A phenylalanine lies on one strand of this target, a putative transposase from Pirellulaceae, and the starting 70-residue minibinder gathered a cluster of nonpolar side chains around its ring.

Target sequence: MHHFLVTFTVPEELRSLLRSNQREGYAAIFACGSETIRDVGSATRSLKGCELGFFGVLHTWGRDPTVYHPHVHFVVPGGGVNKKLDRWQQTAENFLFDHGTACRVYKAKFADHLRELGLYDQVDASVWKKNGS

Starting binder: FEFRFYRLSPAKAARLYSKAARYTDDEARAALEVLRSLADRRGIPLSALREAFRGPPSTIRIDADDLDID

Structure prediction before any mutation:
Amino acid sequence: MHHFLVTFTVPEELRSLLRSNQREGYAAIFACGSETIRDVGSATRSLKGCELGFFGVLHTWGRDPTVYHPHVHFVVPGGGVNKKLDRWQQTAENFLFDHGTACRVYKAKFADHLRELGLYDQVDASVWKKNGS
Amino acid sequence: FEFRFYRLSPAKAARLYSKAARYTDDEARAALEVLRSLADRRGIPLSALREAFRGPPSTIRIDADDLDID
């Protein structure tokens, strides 16, 4: 069964905010990533009507262990559960969902989470205009 | 904002399930086994699968900087 490694990060400009709000920030990275995978994955043609399950690993440091670089890796099966049809459905072996769509959805969800946390106003507006994919 | 994804080899995926199981409690480990079995279609009774799917399938968070995911 094919799986995908899906990685979400944040721009470097947000690292200090996350460093100062670690618990809430890490929860937001994970929640936004998981919500994005579920929303965009279930909209994928081969997974329409499906619910996805997966696991994620939150890392706080980069390949260089002195570099603060919070990010999440998700291990995502290329399939999901269709509860109405009571079956497992699979994607094509080399496709999960549209890359650009996933990036735009993740950015929007992350902004919404920061608003809920009261942290959005600490972020320079330019952050939301770049790093689209 | 950076987003990347790529396909995992079957061997790499199997190793990641095994590694992840080492960093979880019994409840999360059981959820990982259900997920792995769905992906593998291995030996889990239909009733056990239905229990796992009464809500959304599991999304399991693992906080382990030393879990090598690359």

That ring was the target's Phe55. The binder's first strand paired with the target from His3 to Thr9, while a later segment ran alongside target Gly56. All structures and outcomes here were computed from models of the interface, and none was measured. Each candidate was made from the best design so far, called the parent sequence, and compared with it. Residues belong to the binder unless marked as the target's.

## Candidate 1: positions 3 and 4

Phe3 to Lys with Arg4 to Gly was predicted to destabilize the complex severely, leaving no reliable binding mode. Phe3 had nestled among target Val6, Phe8 and Phe97. Burying a charge there is probably costly, and glycine may also have loosened the strand.

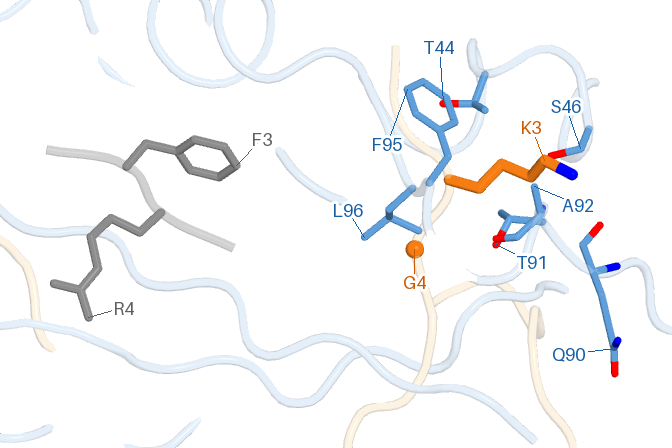
Phe3 to Lys and Arg4 to Gly, overlaid on the earlier pose near target Phe95 and Leu96, with old side chains gray, new ones orange and target residues blue. Each close-up shows one of several predicted models, with close polar atoms joined by dashes; only those that persist from model to model count as bonds in the text.

## Candidate 2: positions 5, 8, 38 and 54

Phe5 to Gln, Leu8 to Arg, Leu38 to Phe and Arg54 to Phe greatly underperformed in silico. The binder could not be placed with confidence. Phe5 had touched target Phe4 and Phe97, and Leu8 target Leu5 and Val75, oily surfaces that may poorly accommodate long polar side chains.

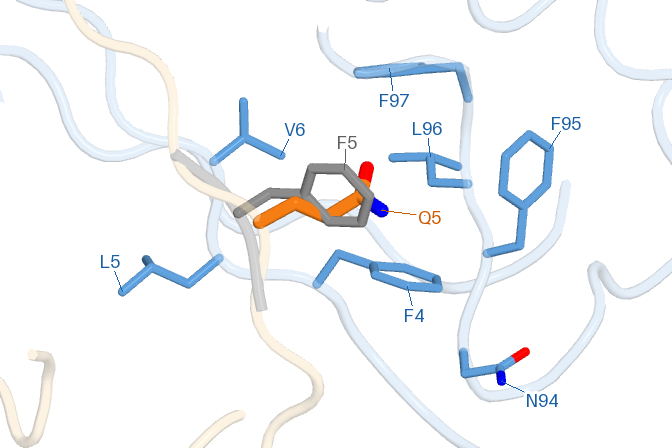
Phe5 to Gln beside target Phe4, Val6 and Phe97.

## Candidate 3: positions 5, 8, 17 and 57

Phe5 to Tyr, Leu8 to Ile, Tyr17 to Trp and Pro57 to Ser left predicted stability about unchanged, so the parent sequence stayed. Tyr5 added hydrogen bonds to the target backbone at Leu96 and Phe97, but Ile8 lost target Leu5 and Val75, and Trp17 lost target His3. Gains and losses may have cancelled.

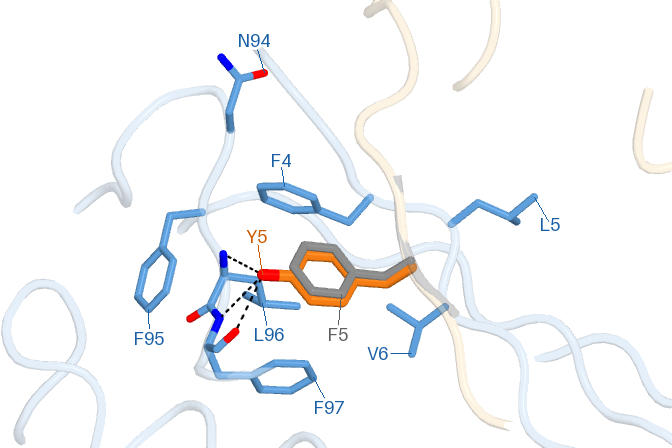
Phe5 to Tyr near target Phe4, Leu96 and Phe97.

## Candidate 4: positions 2, 3 and 6

Glu2 to Arg, Phe3 to Val and Tyr6 to Arg were together predicted to stabilize the complex and were carried forward. Both arginines preserved the backbone pairing. Val3 stayed against target Phe8, Ala102 and Cys103, giving up target Val6 and Phe97 while reaching Tyr106. Valine is nonpolar and favors strands, which may suit this pocket, though its effect was not isolated.

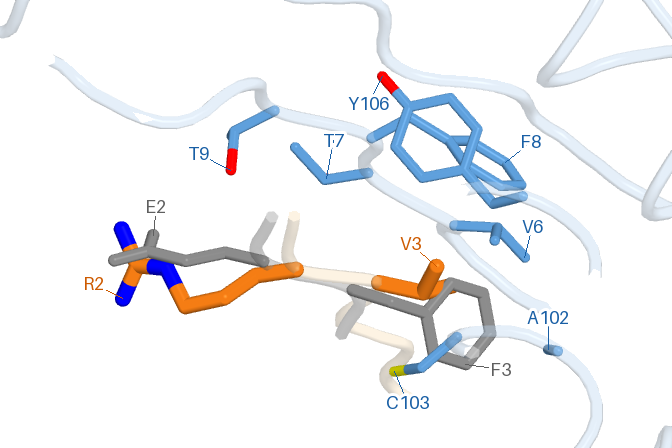
Phe3 to Val and Glu2 to Arg by target Phe8, Thr9 and Tyr106.

## Candidate 5: positions 6, 35 and 63

Arg6 to Asn, Leu35 to Ile and Asp63 to Pro underperformed the new parent sequence in silico. Ile35 settled against target Gly53 and Pro77, but Asn6 kept only its backbone bond to target Leu5, and Pro63 lost target Leu58. Proline may also have strained the second strand.

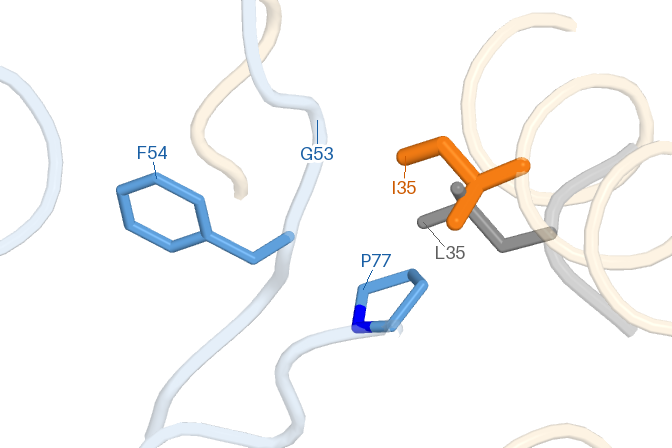
Leu35 to Ile near target Gly53, Phe54 and Pro77.

## Candidate 6: positions 8, 60 and 69

Leu8 to Ser, Ile60 to Val and Ile69 to Ala were predicted to destabilize the complex sharply, and no dependable pose emerged. Leu8 and Ile69 had both covered target Leu5 and Val75, while Ile60 met target Phe55. Shrinking all three probably removed too much hydrophobic packing.

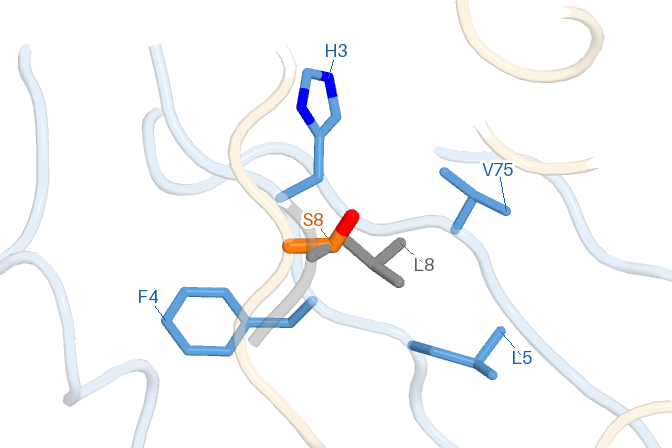
Leu8 to Ser beside target His3, Phe4, Leu5 and Val75.

## Candidate 7: positions 17, 41 and 65

With Tyr17 to Ser, Arg41 to Phe and Asp65 to Ile, the binder underperformed badly in silico and its placement became uncertain. Serine could hardly replace Tyr17's ring against target His3 and Phe55, and an isoleucine side chain cannot hydrogen-bond to target Thr60 as Asp65 had. Either loss could have mattered.

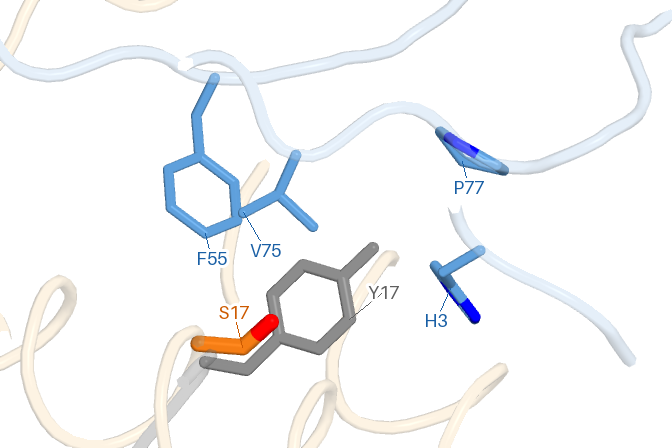
Tyr17 to Ser near target His3 and Phe55.

## Candidate 8: positions 7 and 17

Arg7 to Tyr plus Tyr17 to Gly was predicted to destabilize the complex greatly, again without a trustworthy pose. The substitutions removed the charge that paired with target Glu93 and the ring that rested on target Phe55, both plausible causes.

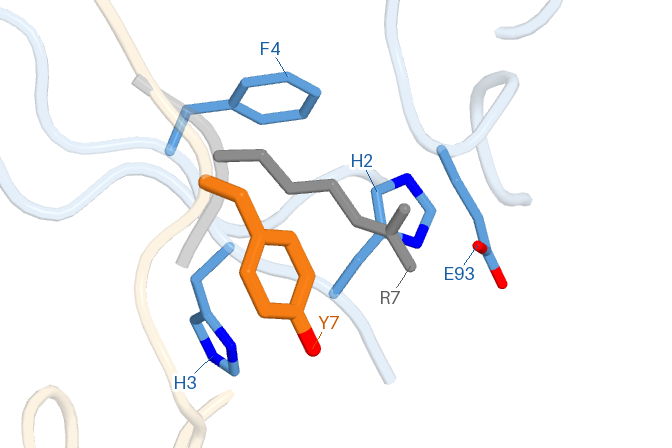
Arg7 to Tyr near target Phe4 and Glu93.

## Candidate 9: positions 41 and 53

Arg41 to Tyr and Phe53 to His underperformed in silico. Arg41 had only grazed the target, whereas Phe53, on the third helix, lay against a patch including target Leu52, Val81 and Trp88. The more polar histidine left that patch and merely brushed target Asp86, which may explain the decline.

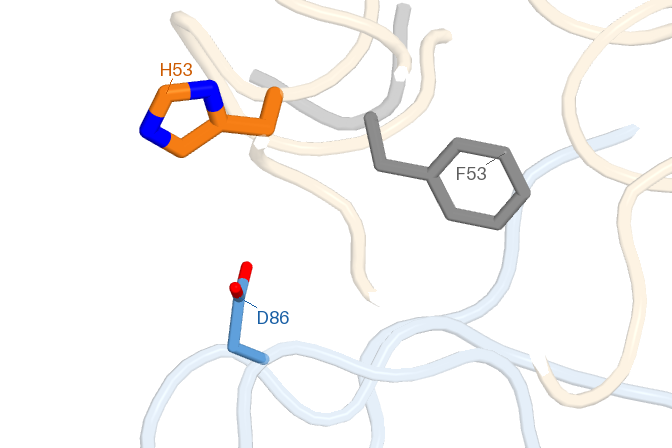
Phe53 to His near target Asp86, with the old binder overlaid on the new pose.

## Candidate 10: positions 4, 8, 13 and 57

Arg4 to Trp, Leu8 to Tyr, Ala13 to Asn and Pro57 to Glu were predicted to destabilize the complex heavily. No convincing arrangement was found. Leu8 and Ala13 had both sat against target His3, so larger replacements may have crowded that corner.

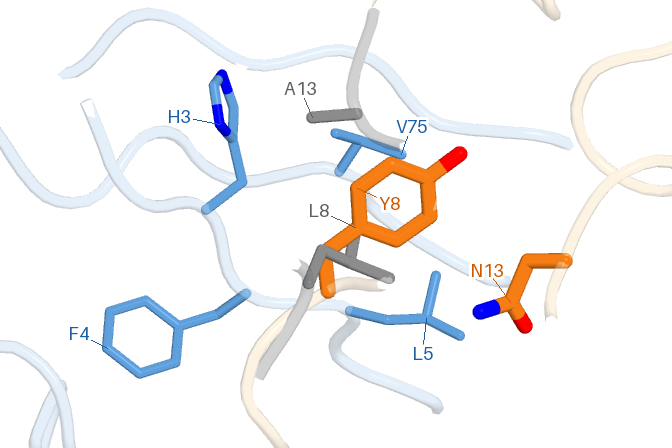
Leu8 to Tyr and Ala13 to Asn around target His3, Leu5 and Val75.

## Candidate 11: positions 46 and 57

Leu46 to Met with Pro57 to Arg outperformed in silico and became the parent sequence. Met46 touched target Asp86 and Arg87, as leucine had, and Arg57 made no lasting contact, so neither directly explained the gain. Nearby, Arg50 and Phe53 gained hydrogen bonds to target Lys83, perhaps reflecting a better seated third helix.

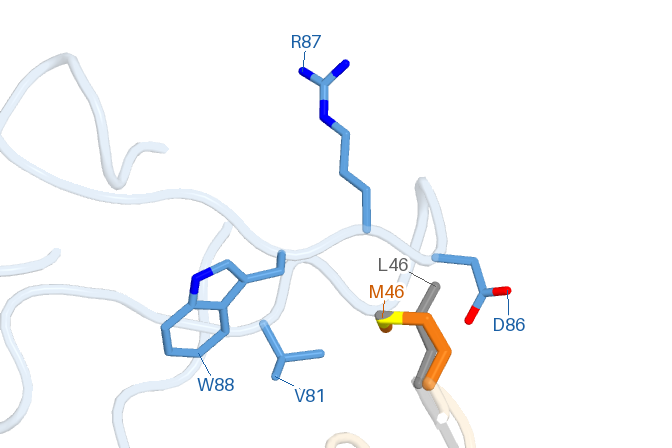
Leu46 to Met beside target Asp86, Arg87 and Trp88.

## Candidate 12: positions 56 and 69

The pairing of Pro56 to Leu and Ile69 to Leu was predicted to destabilize the complex. Position 56 moved from target Arg38 to Gly53, and position 69 traded target Val75 for His59. Tyr17 also lost target Val75, so poorer coverage of that valine may have contributed.

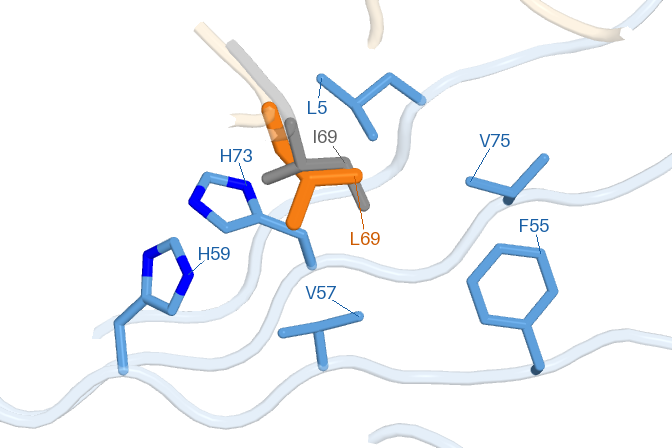
Ile69 to Leu among target Leu5, His59, His73 and Val75.

## Candidate 13: positions 10, 38, 49 and 62

Pro10 to Ile, Leu38 to Phe, Leu49 to Arg and Ile62 to Leu underperformed by a wide margin in silico. Arg49 abandoned target Trp88, whose broad ring probably suited leucine better. Phe38 lost its backbone bond to target Met1, and Leu62 its bond to target Leu58, spreading the losses across the interface.

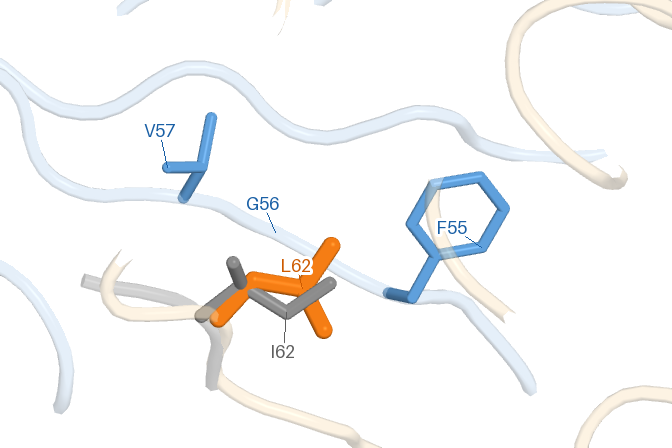
Ile62 to Leu along target Phe55, Gly56 and Val57.

## Candidate 14: positions 5, 56, 64 and 67

Phe5 to Ser, Pro56 to Leu, Ala64 to Ser and Leu67 to Phe were predicted to stabilize the complex, and all entered the parent sequence. Ser5 exchanged packing on target Leu96 and Phe97 for a hydrogen bond to target His99, while Val3 took up contact with target Phe97. Phe67 reached target Phe55, plausibly a favorable meeting of aromatic rings.

Leu56 touched target Gly53 and bonded through its backbone to target Arg38, and neighboring Arg57 gained a salt bridge to target Glu51. Ser64 kept the backbone bond to target His59. No single substitution could be credited.

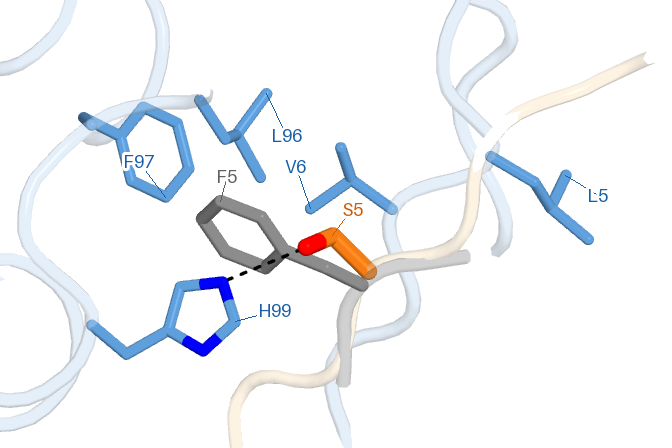
Phe5 to Ser near target Val6, Phe97 and His99.

## Candidate 15: positions 56 and 62

In silico, Leu56 to Arg with Ile62 to Tyr underperformed markedly. Tyr62 kept isoleucine's partners, but Arg56 lost target Arg38 and Gly53, and Arg57's salt bridge disappeared. That suggests trouble around position 56, although tyrosine's bulk could also have mattered.

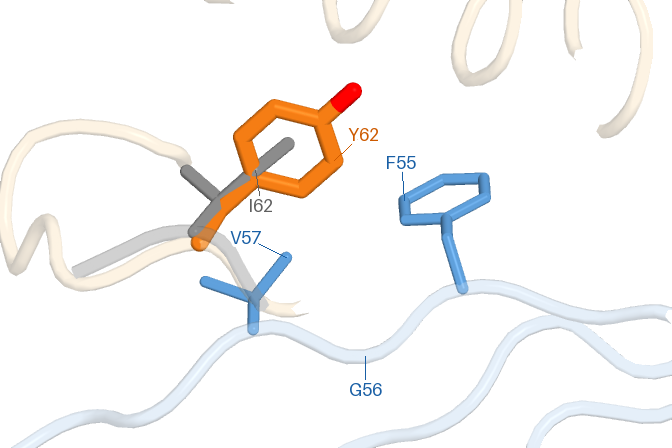
Ile62 to Tyr along target Phe55, Gly56 and Val57.

## Candidate 16: positions 53 and 60

Phe53 to Val and Ile60 to Leu roughly matched the parent sequence in silico and were not kept. Val53 lost target Trp88 but still met target Leu52 and Val81, while Leu60 preserved the contacts with target Phe55 and Gly56. Nonpolar character may have been sufficient at both positions.

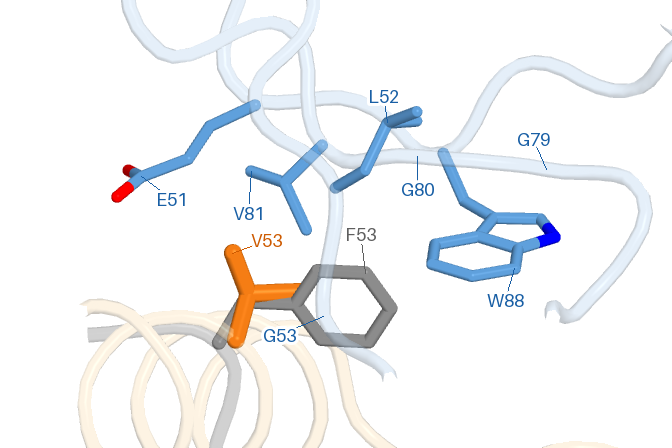
Phe53 to Val near target Leu52, Val81 and Trp88.

## Candidate 17: positions 10, 53 and 59

Pro10 to Gly, Phe53 to Val and Thr59 to Pro made little difference to predicted stability, leaving the parent sequence in place. Gly10 only skimmed target Met1, and Val53 again held target Val81. Pro59 lost hydrogen bonds to target Ser34 and Arg38 but stayed against target Phe30 and Phe54.

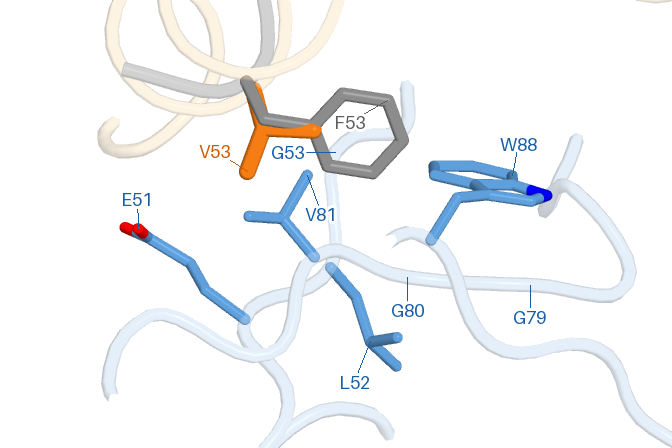
Phe53 to Val beside target Glu51, Leu52, Gly53 and Val81.

## Candidate 18: positions 6 and 69

Arg6 to Ser with Ile69 to Leu was about neutral in silico and was not adopted. Ser6 lost packing on target Leu5 but retained the backbone bond, apparently the more important interaction. Leu69 met target Leu5 and His73, just as isoleucine did in this parent sequence.

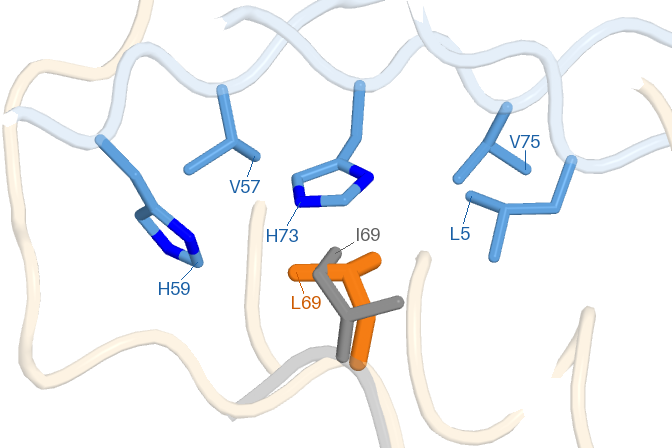
Ile69 to Leu near target Leu5 and His73.

## Candidate 19: positions 59 and 63

Thr59 to Pro and Asp63 to Glu were predicted to leave stability much the same, and the parent sequence stood. Glu63 still touched target Leu58. Pro59 again kept target Phe30 and Phe54 without threonine's hydrogen bonds, suggesting those bonds were dispensable.

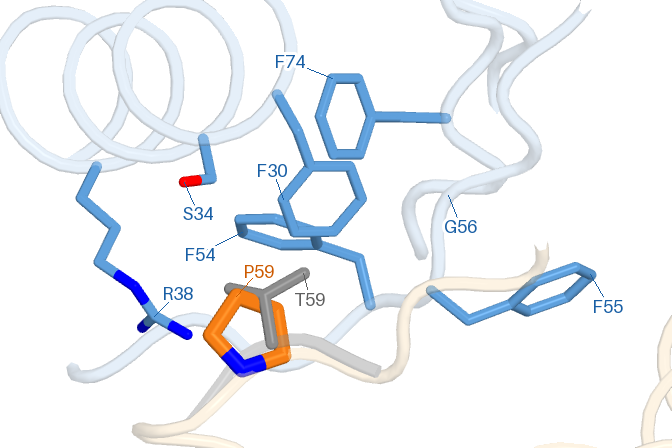
Thr59 to Pro among target Phe30, Ser34, Arg38 and Phe54.

## What the target wants

Candidate 14 was the best overall, combining its substitutions with those of candidates 4 and 11. It far outperformed the starting binder in silico, with a confidently predicted interface.

Final binder: FRVRSRRLSPAKAARLYSKAARYTDDEARAALEVLRSLADRRGIPMSALREAFRGLRSTIRIDSDDFDID

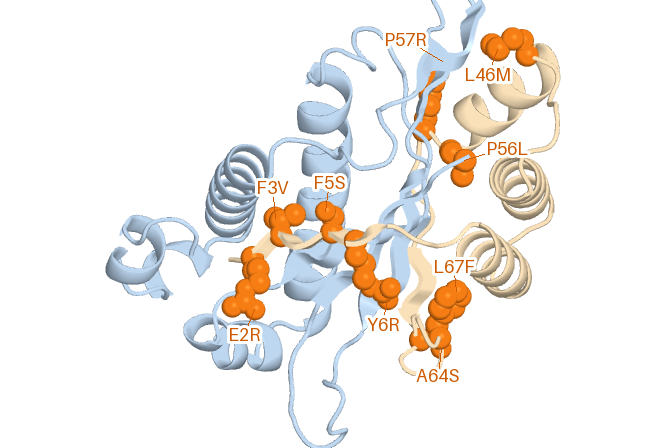
The final complex, with the target pale blue, the binder pale orange and side chains that differ from the start shown as orange spheres.

The predictions favor backbone pairing along two target stretches, His3 to Thr9 and Gly56 to Leu58, supported by hydrophobic side chains. Because substitutions came in groups, individual preferences remain inferences. Along the first stretch, the favored binder has the unvaried Phe1 against target Trp128, a nonpolar residue at 3, arginine at 7 facing target Glu93, and leucine or isoleucine at 8. Position 5 accepts either an aromatic ring or a serine bonded to target His99.

Around target Phe55, the models favor aromatics at 17 and 67, an aliphatic residue at 60 and isoleucine at 62. Near target Val81 and Trp88, they favor nonpolar residues at 38, 46, 49 and 53. They argue against placing charges at 3, 8, 49 or 56, putting histidine at 53 or proline at 63, and stripping the bulk from positions 8, 17 and 69.